Our target is a bacterial transcription regulator related to the Cro/CI family, possibly just one domain of it: MPVDEPHRVLCHLDDLLERRGMTLAALADAVGVTVVNLSVLKNNRAKAVRFSTLTAICEALDCAVGELFTIAPE

Our starting binder is an antibody Fv: VH: EVKLQESGGGLVQPGGSLKLSCATSGFTISDYYMYWVRQTPEKRLEWVAYITGLLGLKYYPDTVKGRFTISRDNAKNTLYLQMSRLKSEDTAMYYCARKDPVTRKLYWGQGTTVTVSS VL: DIVLTQSPSSLSASLGDTITITCHASQNVYNHFSWYQQKPGNIPKLLIYKASNLNTGVPSRFSGSGSGTGFTLTISSLQPEDIATYYCQQDDGGPLTFGGGTKLEIK

Predicted complex (target, then binder):
């Protein structure tokens, strides 16, 4: 996928973190990524995520990929 | 064909320790959330520990935090619960369980009884 | 912690009746919800998973409904073998919590 192409992927990380009572910092530590990288994802500014990172996030949050990401309607 | 079998229960005095084991077969233990769930004499069901699959993160409710430790030996496909500073209210049937990541079904073992009594 | 409030705590019904057991979650648990049957001396037996899916080998007279915070187990055409204690359970986010149980007796 070319860099900077528009997309309609919405990240629900902020809702999942609230539901789990987990801080962004705690998730970053558990997953092994920086808080900055997760903040970018949380705020719908990420252009990509590695499948390995995606797997770790979903495991730490006990959620499906489809609970973490949805596609916004046009 | 998923099998879970607990062992290591018994009678122990308050303040004592026990280590429970859960031998598993038919799946790779490190692919799944694994739980210890207990049923008290009053028939209440309560989780007391779980370990995540990929990351191996360990979690406990406040009632046992600092006293119980969940662990696993992936080579032996075995889950453990180390219990320390046991109290009478820890008396229960202890089950290990596997949670399926897709269906979210729990698969239960047969249980092992822990009795904490003078 | 997510609290499950299960009602009633006990229920007496006649053979052939249809009965319902309800469970309320203190926060949205989506469809991460299950129902169990437990007879004395046995481990809990899964009846319903993901709120409404009938587990393999469970009679179709058992059904589950609901999502979010309100869930119902329905047993139609009550049979003698349905004498048991029933538990609701949520699995949203890692921790498991269970309802207090419903003892079902047949008159």
């Amino acid at each position: 996928m070319p860099v900077d192409e528009p997309h309609r992927v919405l990240c629900h990380l902020d809702d999942l973190l609230e539901r789990r009572g987990m801080t962004l910092a705690a998730l970053a530590d558990a997953v092994g990524v920086t808080v900055v990288n997760l903040s970018v994802l949380k705020n719908n500014r990420a252009k990509a995520v590695r499948f390995s990172t995606l797997t770790a996030i979903c495991e730490a949050l006990d959620c499906a990929v489809g609970e973490l990401f949805t596609i916004a309607p046009e | 064909e998923v099998k879970l079998q607990e062992s290591g229960g018994g009678l122990v005095q308050p303040g004592g320790s026990l280590k429970l084991s859960c031998a598993t077969s038919g799946f790779t233990i490190s692919d799944y959330y694994m739980y210890w769930v207990r049923q008290t004499p009053e028939k209440r069901l309560e989780w007391v520990a779980y370990i995540t699959g990929l990351l191996g993160l360990k979690y406990y409710p406040d009632t046992v935090k600092g006293r119980f430790t969940i662990s696993r030996d992936n080579a032996k496909n075995t889950l453990y619960l180390q219990m320390s500073r046991l109290k009478s209210e820890d008396t229960a049937m202890y089950y290990c369980a596997r949670k399926d990541p897709v269906t979210r079904k729990l698969y239960w073992g047969q249980g092992t009884t822990v009795t904490v009594s003078s | 912690d997510i609290v499950l409030t299960q009602s009633p705590s006990s229920l007496s019904a006649s053979l052939g009746d249809t009965i319902t057991i309800t469970c309320h979650a203190s926060q949205n648990v989506y469809n991460h919800f299950s129902w169990y049957q437990q007879k004395p001396g046995n481990i809990p037996k899964l009846l319903i998973y993901k709120a409404s899916n009938l587990n393999t080998g469970v009679p179709s007279r058992f059904s589950g409904s609901g999502s979010g915070t309100g869930f119902t187990l329905t047993i139609s055409s009550l049979q003698p073998e349905d004498i048991a204690t029933y538990y609701c359970q949520q699995d949203d986010g890692g921790p498991l919590t269970f309802g207090g149980g419903t003892k079902l007796e047949i008159k």

Binder residues carry HC or LC, for heavy or light chain, and are numbered sequentially along each chain; all other residues are the target's. Nobody has measured binding here, so every structure and outcome we discuss is a computed prediction.

The site is mostly helical. The HC meets Ala30, Ala56, Glu59 and Ala60, and reaches the loop residue Asp62 with HC Lys99 and HC Arg104. The LC meets Arg19, Arg20, Asp62 and Glu67.

## Candidate 1

HC Gly53Ser/LC Gly93Lys is predicted to be very harmful. HC Gly53 had a backbone hydrogen bond to Glu59, and LC Gly93 grazed Arg20, Leu61 and Asp62. Now the antibody has no reliable placement. Perhaps a new side chain crowds the site, but we cannot say which.

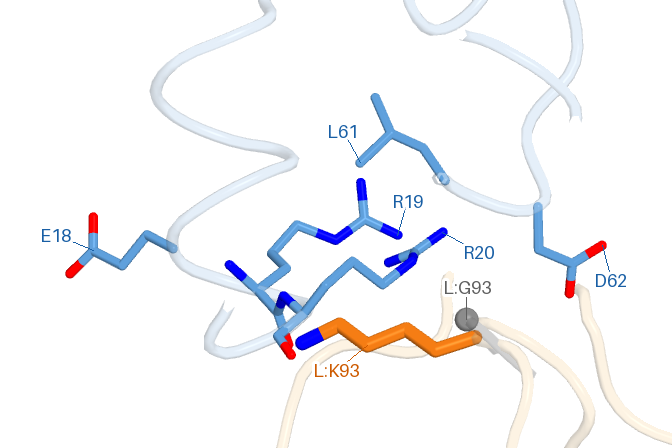
LC Gly93Lys is overlaid on the earlier pose near Arg20, Leu61 and Asp62, with the old side chain gray, the new one orange and target residues blue. Dashes in these pictures mark polar contacts in a single prediction; the text counts only contacts that most of the models share.

## Candidate 2

HC Tyr33Trp/Leu55Asn gives a far poorer predicted binder. HC Tyr33 lay against Glu59 and Asp62, while HC Leu55 covered Ala56, Glu59 and Ala60. The new arrangement is uncertain. Either a bulkier ring or a polar group facing the alanines could be responsible.

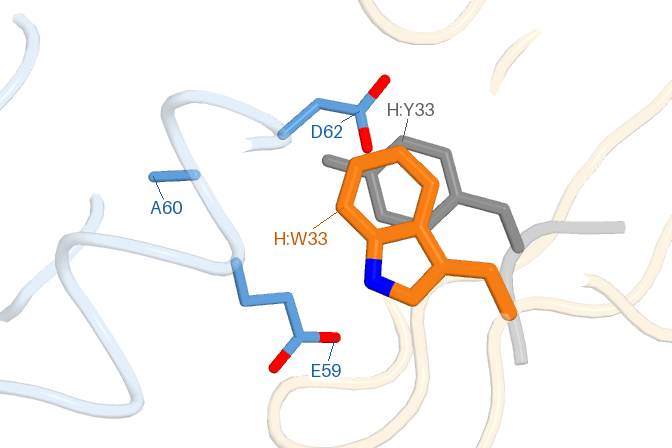
HC Tyr33Trp is shown beside Glu59, Ala60 and Asp62.

## Candidate 3

HC Tyr50Arg is predicted to be harmless, but no improvement. The tyrosine had no lasting contact, and the arginine only brushes Asp62, without forming a salt bridge. We keep the starting design.

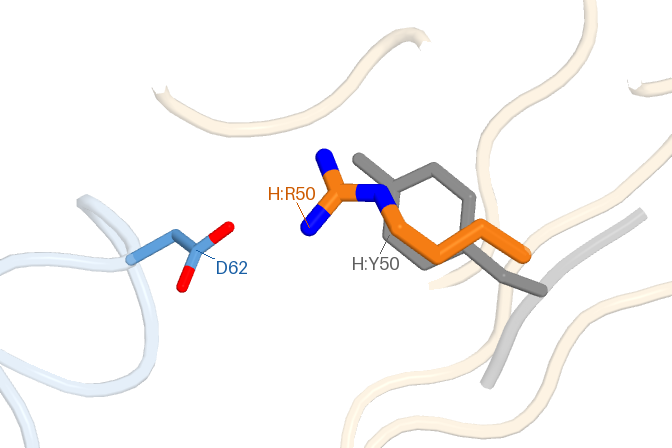
HC Tyr50Arg is shown with Asp62.

## Candidate 4

With HC Tyr33Phe/LC His32Tyr, predicted binding is about unchanged. Phenylalanine still rests on Glu59 and Asp62, but lacks the hydroxyl that bonded to the Glu59 backbone. LC Tyr32 preserves the histidine's hydrogen bond to Glu67 and adds packing. The effects may cancel or both be small, and neither swap is kept.

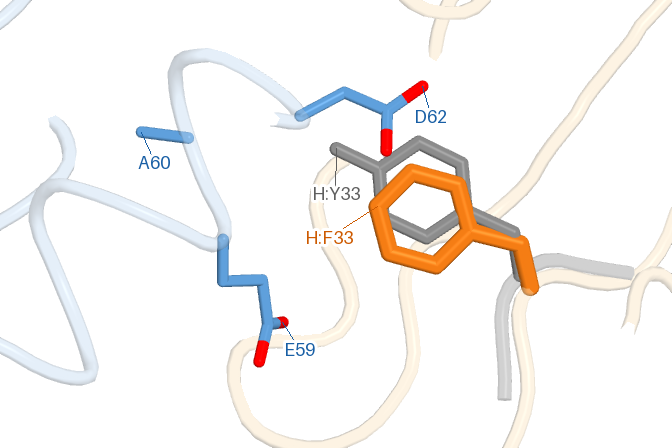
HC Tyr33Phe appears with Glu59, Ala60 and Asp62.

## Candidate 5

HC Tyr50Arg/Tyr59Glu is a better predicted binder and becomes the running best. HC Arg50 again just reaches Asp62, and HC position 59 gives up a faint contact with Met22. Elsewhere, HC Leu57 picks up Ala60, and HC Arg104 hydrogen-bonds to the Asp62 backbone.

The arginine alone made no difference, so the glutamate seems to matter, by itself or in combination. With no steady target contact, it presumably acts indirectly.

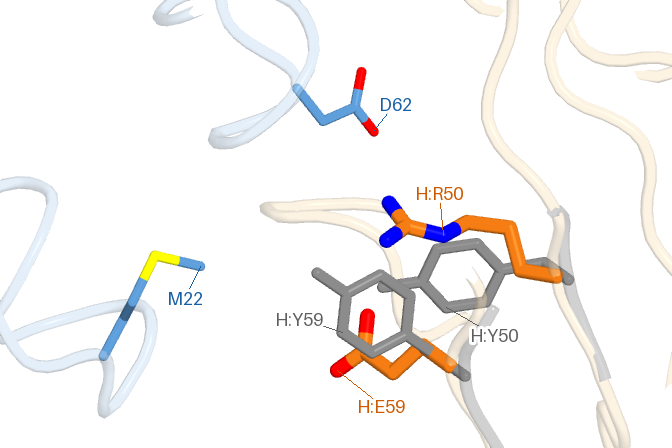
HC Tyr50Arg/Tyr59Glu is drawn with Met22 and Asp62.

## Candidate 6

HC Gly53Pro is predicted to be helpful, and we carry it forward. Proline has no backbone NH, and the glycine's hydrogen bond to Glu59 gives way to packing against that residue. HC Arg50 now forms a salt bridge with Asp62. Plausibly, the rigid ring steadies the loop in a shape that suits both contacts.

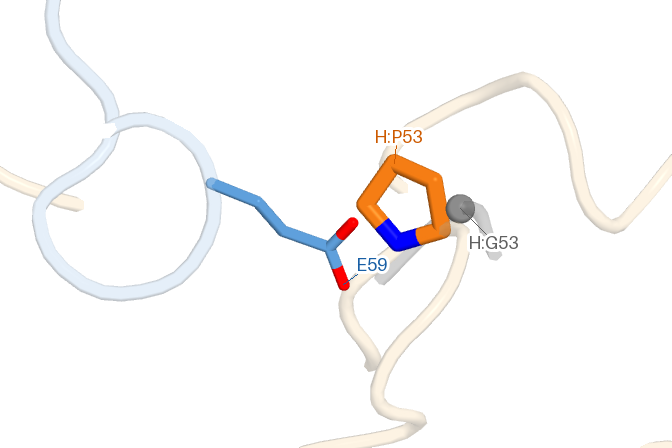
HC Gly53Pro is shown next to Glu59.

## Candidate 7

HC Leu54His/Arg104Phe/LC Gly93Glu makes a much poorer predicted binder. No dependable pose emerges. Phenylalanine cannot reproduce the salt bridge from HC Arg104 to Asp62, and LC Glu93 may bring unwelcome negative charge near that same residue. HC Leu54 bonded to Glu59 through its backbone, which histidine could also do, but we cannot separate the three effects.

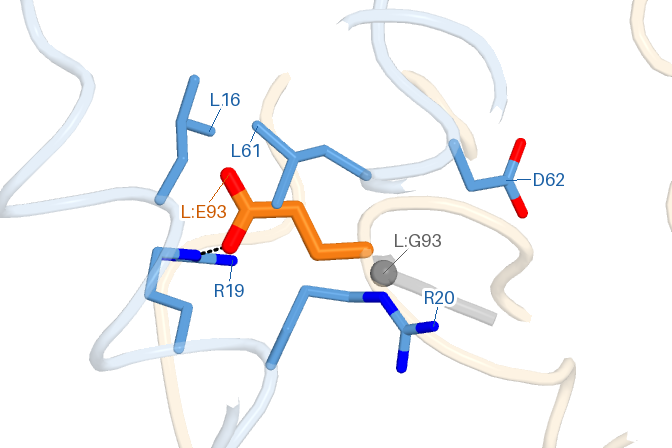
LC Gly93Glu appears with Arg19, Arg20, Leu61 and Asp62.

## Candidate 8

For HC Tyr33Arg/LC Gly94Asp, the prediction is strongly harmful. The arginine keeps the tyrosine's contacts and even adds a salt bridge to Asp62. But LC Asp94 puts a carboxylate near Asp62, where glycine made only light contact. HC Arg50 loses its salt bridge, and LC His32 loses its bond to Glu67. Repulsion is a likely contributor, though neither swap is tested alone.

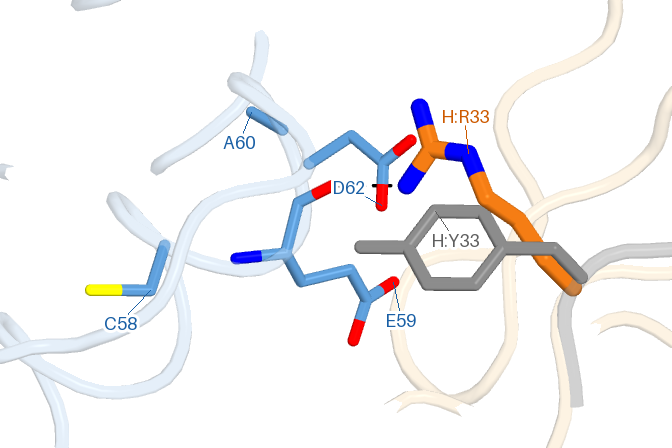
HC Tyr33Arg is shown with Cys58, Glu59, Ala60 and Asp62.

## Candidate 9

HC Tyr33Phe/Arg50Tyr/LC Asp92Leu is also predicted to bind far more poorly. The pose becomes uncertain. These swaps remove the hydroxyl that bonded to the Glu59 backbone, the HC Arg50 charge paired with Asp62, and the LC Asp92 charge paired with Arg19. Candidate 4 tolerated the phenylalanine, which makes the lost charges the likelier causes.

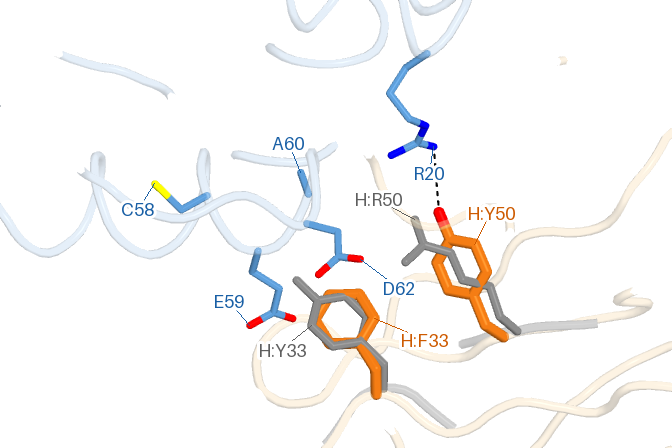
HC Tyr33Phe/Arg50Tyr is drawn with Arg20, Glu59, Ala60 and Asp62.

## Candidate 10

HC Leu57Ile comes out as harmless in the prediction, with no gain. Leucine touched both Ala30 and Ala60, whereas isoleucine keeps only Ala60. This small nonpolar patch apparently accepts either shape, and the leucine stays.

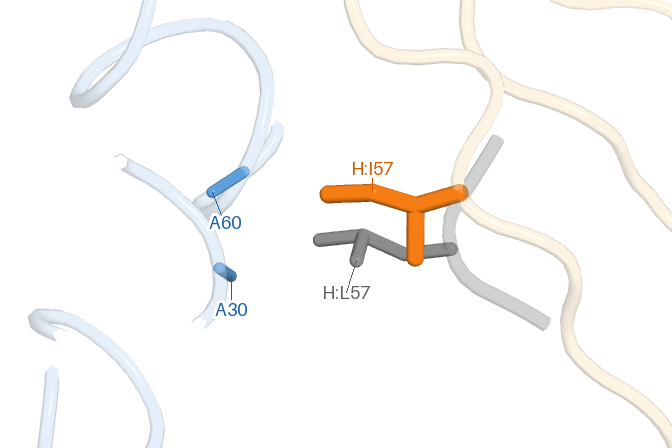
HC Leu57Ile is shown with Ala30 and Ala60.

## Candidate 11

HC Tyr33Phe on its own is predicted to be neutral. The hydrogen bond to the Glu59 backbone disappears, but the ring packs against Glu59 and Asp62. LC Asp91 also comes near the like-charged Asp62. We can infer that the hydroxyl is dispensable here, although the running best keeps it.

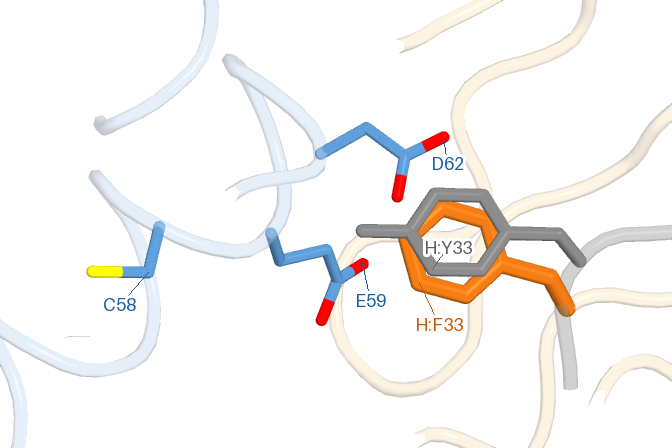
HC Tyr33Phe appears with Cys58, Glu59 and Asp62.

## Candidate 12

HC Pro53Arg/Leu55Phe/LC Gly94Gln yields a far poorer predicted binder. HC Arg53 trades the proline's packing for a backbone bond to Glu59, and HC Phe55 extends the leucine's contacts to Ser52 and Thr55. LC Gln94 grazes Arg20 instead of Asp62.

Meanwhile, Asp62 loses its salt bridge to HC Arg50 and its backbone bond to HC Arg104, and Glu67 loses LC His32. The larger side chains may shift the antibody, gaining surface at the expense of polar contacts.

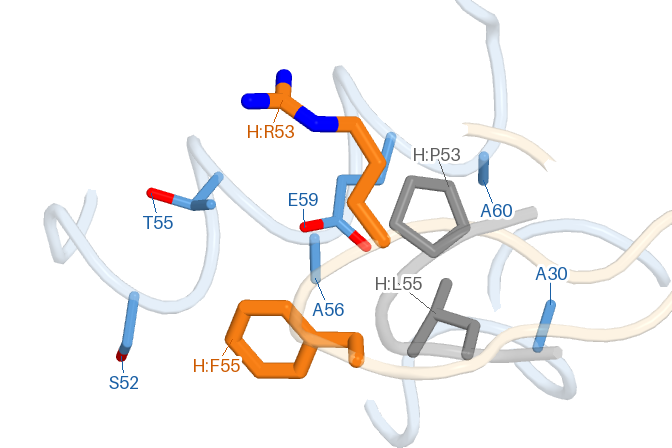
HC Pro53Arg/Leu55Phe is drawn with Ser52, Thr55, Ala56 and Glu59.

## Candidate 13

The single swap HC Arg50Glu is predicted to be severely harmful. A salt bridge with Asp62 turns into two neighboring negative charges, and LC Tyr30 loses a hydrogen bond to Arg19. Uncharged tyrosine was acceptable here in the starting design, so repulsion probably adds to the cost of losing the bridge.

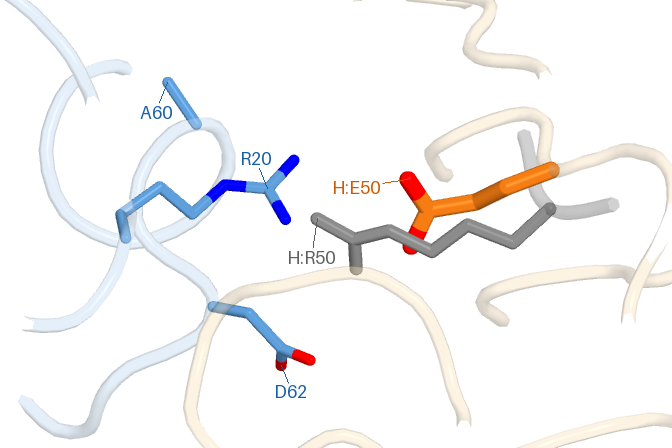
HC Arg50Glu is shown with Arg20, Ala60 and Asp62.

## Candidate 14

HC Tyr33Leu/Tyr35Val is a poorer predicted binder. Leucine loses the bond to the Glu59 backbone and hardly reaches Asp62, while valine gives up a slight contact with Asp62. HC Arg104 gains a salt bridge to Glu67 but approaches the positive Arg20, and LC Tyr30 loses its bond to Arg19. Since phenylalanine was tolerated at HC position 33, lost aromatic bulk at one or both positions is a reasonable explanation.

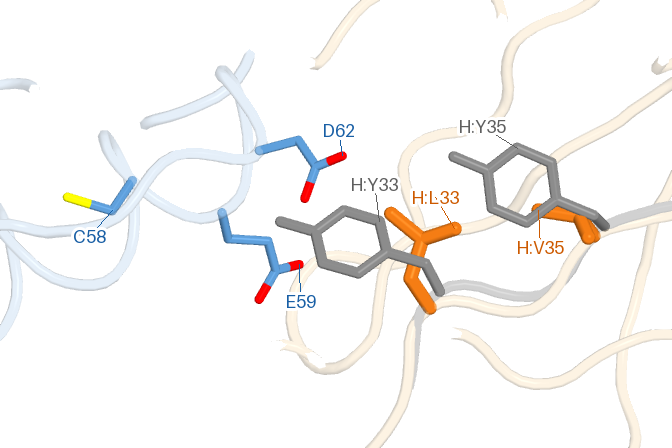
HC Tyr33Leu/Tyr35Val appears with Cys58, Glu59 and Asp62.

## Candidate 15

HC Leu54Lys/Lys99Arg/LC His32Tyr is predicted to be helpful, and all three swaps join the running best. HC Lys54 retains the backbone bond to Glu59, and HC Arg99 retains the salt bridge to Asp62. LC Tyr32 both hydrogen-bonds to Glu67 and packs against it.

Elsewhere, HC Tyr33 gains a hydrogen bond to Asp62, while HC Arg104 loses its salt bridge there. Like charges also approach: HC Arg104 nears Arg20, and LC Asp91 nears Asp62. The added packing and hydrogen bond may outweigh these costs, but no single swap can take the credit.

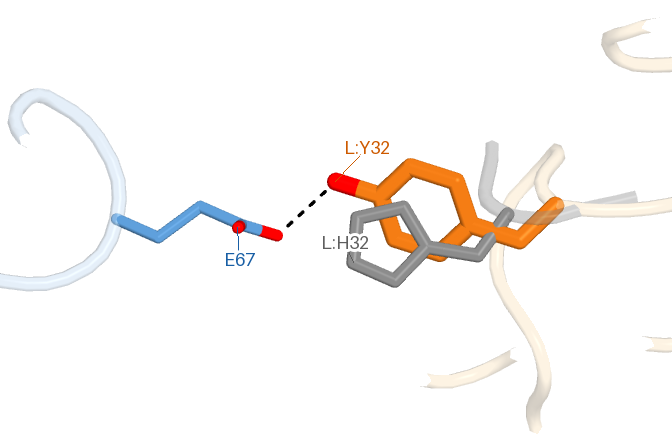
LC His32Tyr is shown with Glu67.

## The design and its target

Candidate 15 is our overall best, a far better predicted binder than the start, with a confidently modelled interface. It carries HC Tyr50Arg/Gly53Pro/Leu54Lys/Tyr59Glu/Lys99Arg/LC His32Tyr: VH: EVKLQESGGGLVQPGGSLKLSCATSGFTISDYYMYWVRQTPEKRLEWVARITPKLGLKEYPDTVKGRFTISRDNAKNTLYLQMSRLKSEDTAMYYCARRDPVTRKLYWGQGTTVTVSS VL: DIVLTQSPSSLSASLGDTITITCHASQNVYNYFSWYQQKPGNIPKLLIYKASNLNTGVPSRFSGSGSGTGFTLTISSLQPEDIATYYCQQDDGGPLTFGGGTKLEIK

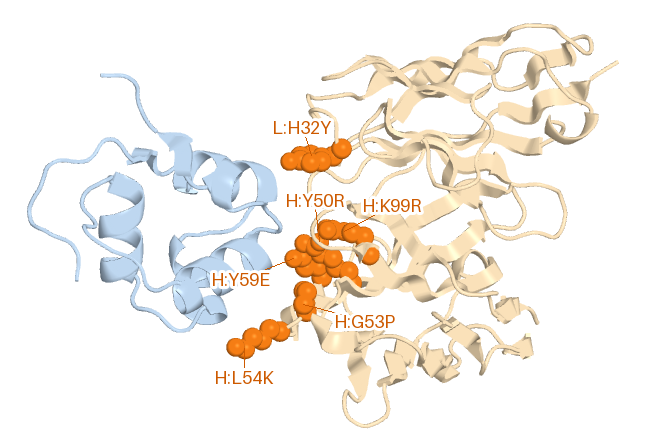
The final complex has the target in pale blue, the binder in pale orange and the changed side chains as orange spheres.

So what does this target want? Around Asp62, the predictions favor positive partners, here HC Arg50 and HC Arg99, with an aromatic ring, tyrosine or phenylalanine, at HC position 33. At Glu59, they favor packing from HC Pro53 and backbone hydrogen bonds from HC positions 54 and 55. Aliphatic side chains at HC positions 55 and 57 suit the nearby alanines.

In the final model, Arg19 pairs with acidic LC Asp92 and with LC Tyr30, while Glu67 takes LC Tyr32 and a salt bridge from HC Arg104.

Above all, the predictions argue against new acidic side chains facing Asp62, most clearly at HC position 50. They also favor leaving LC Gly93 and LC Gly94 small, although those positions only ever change alongside others.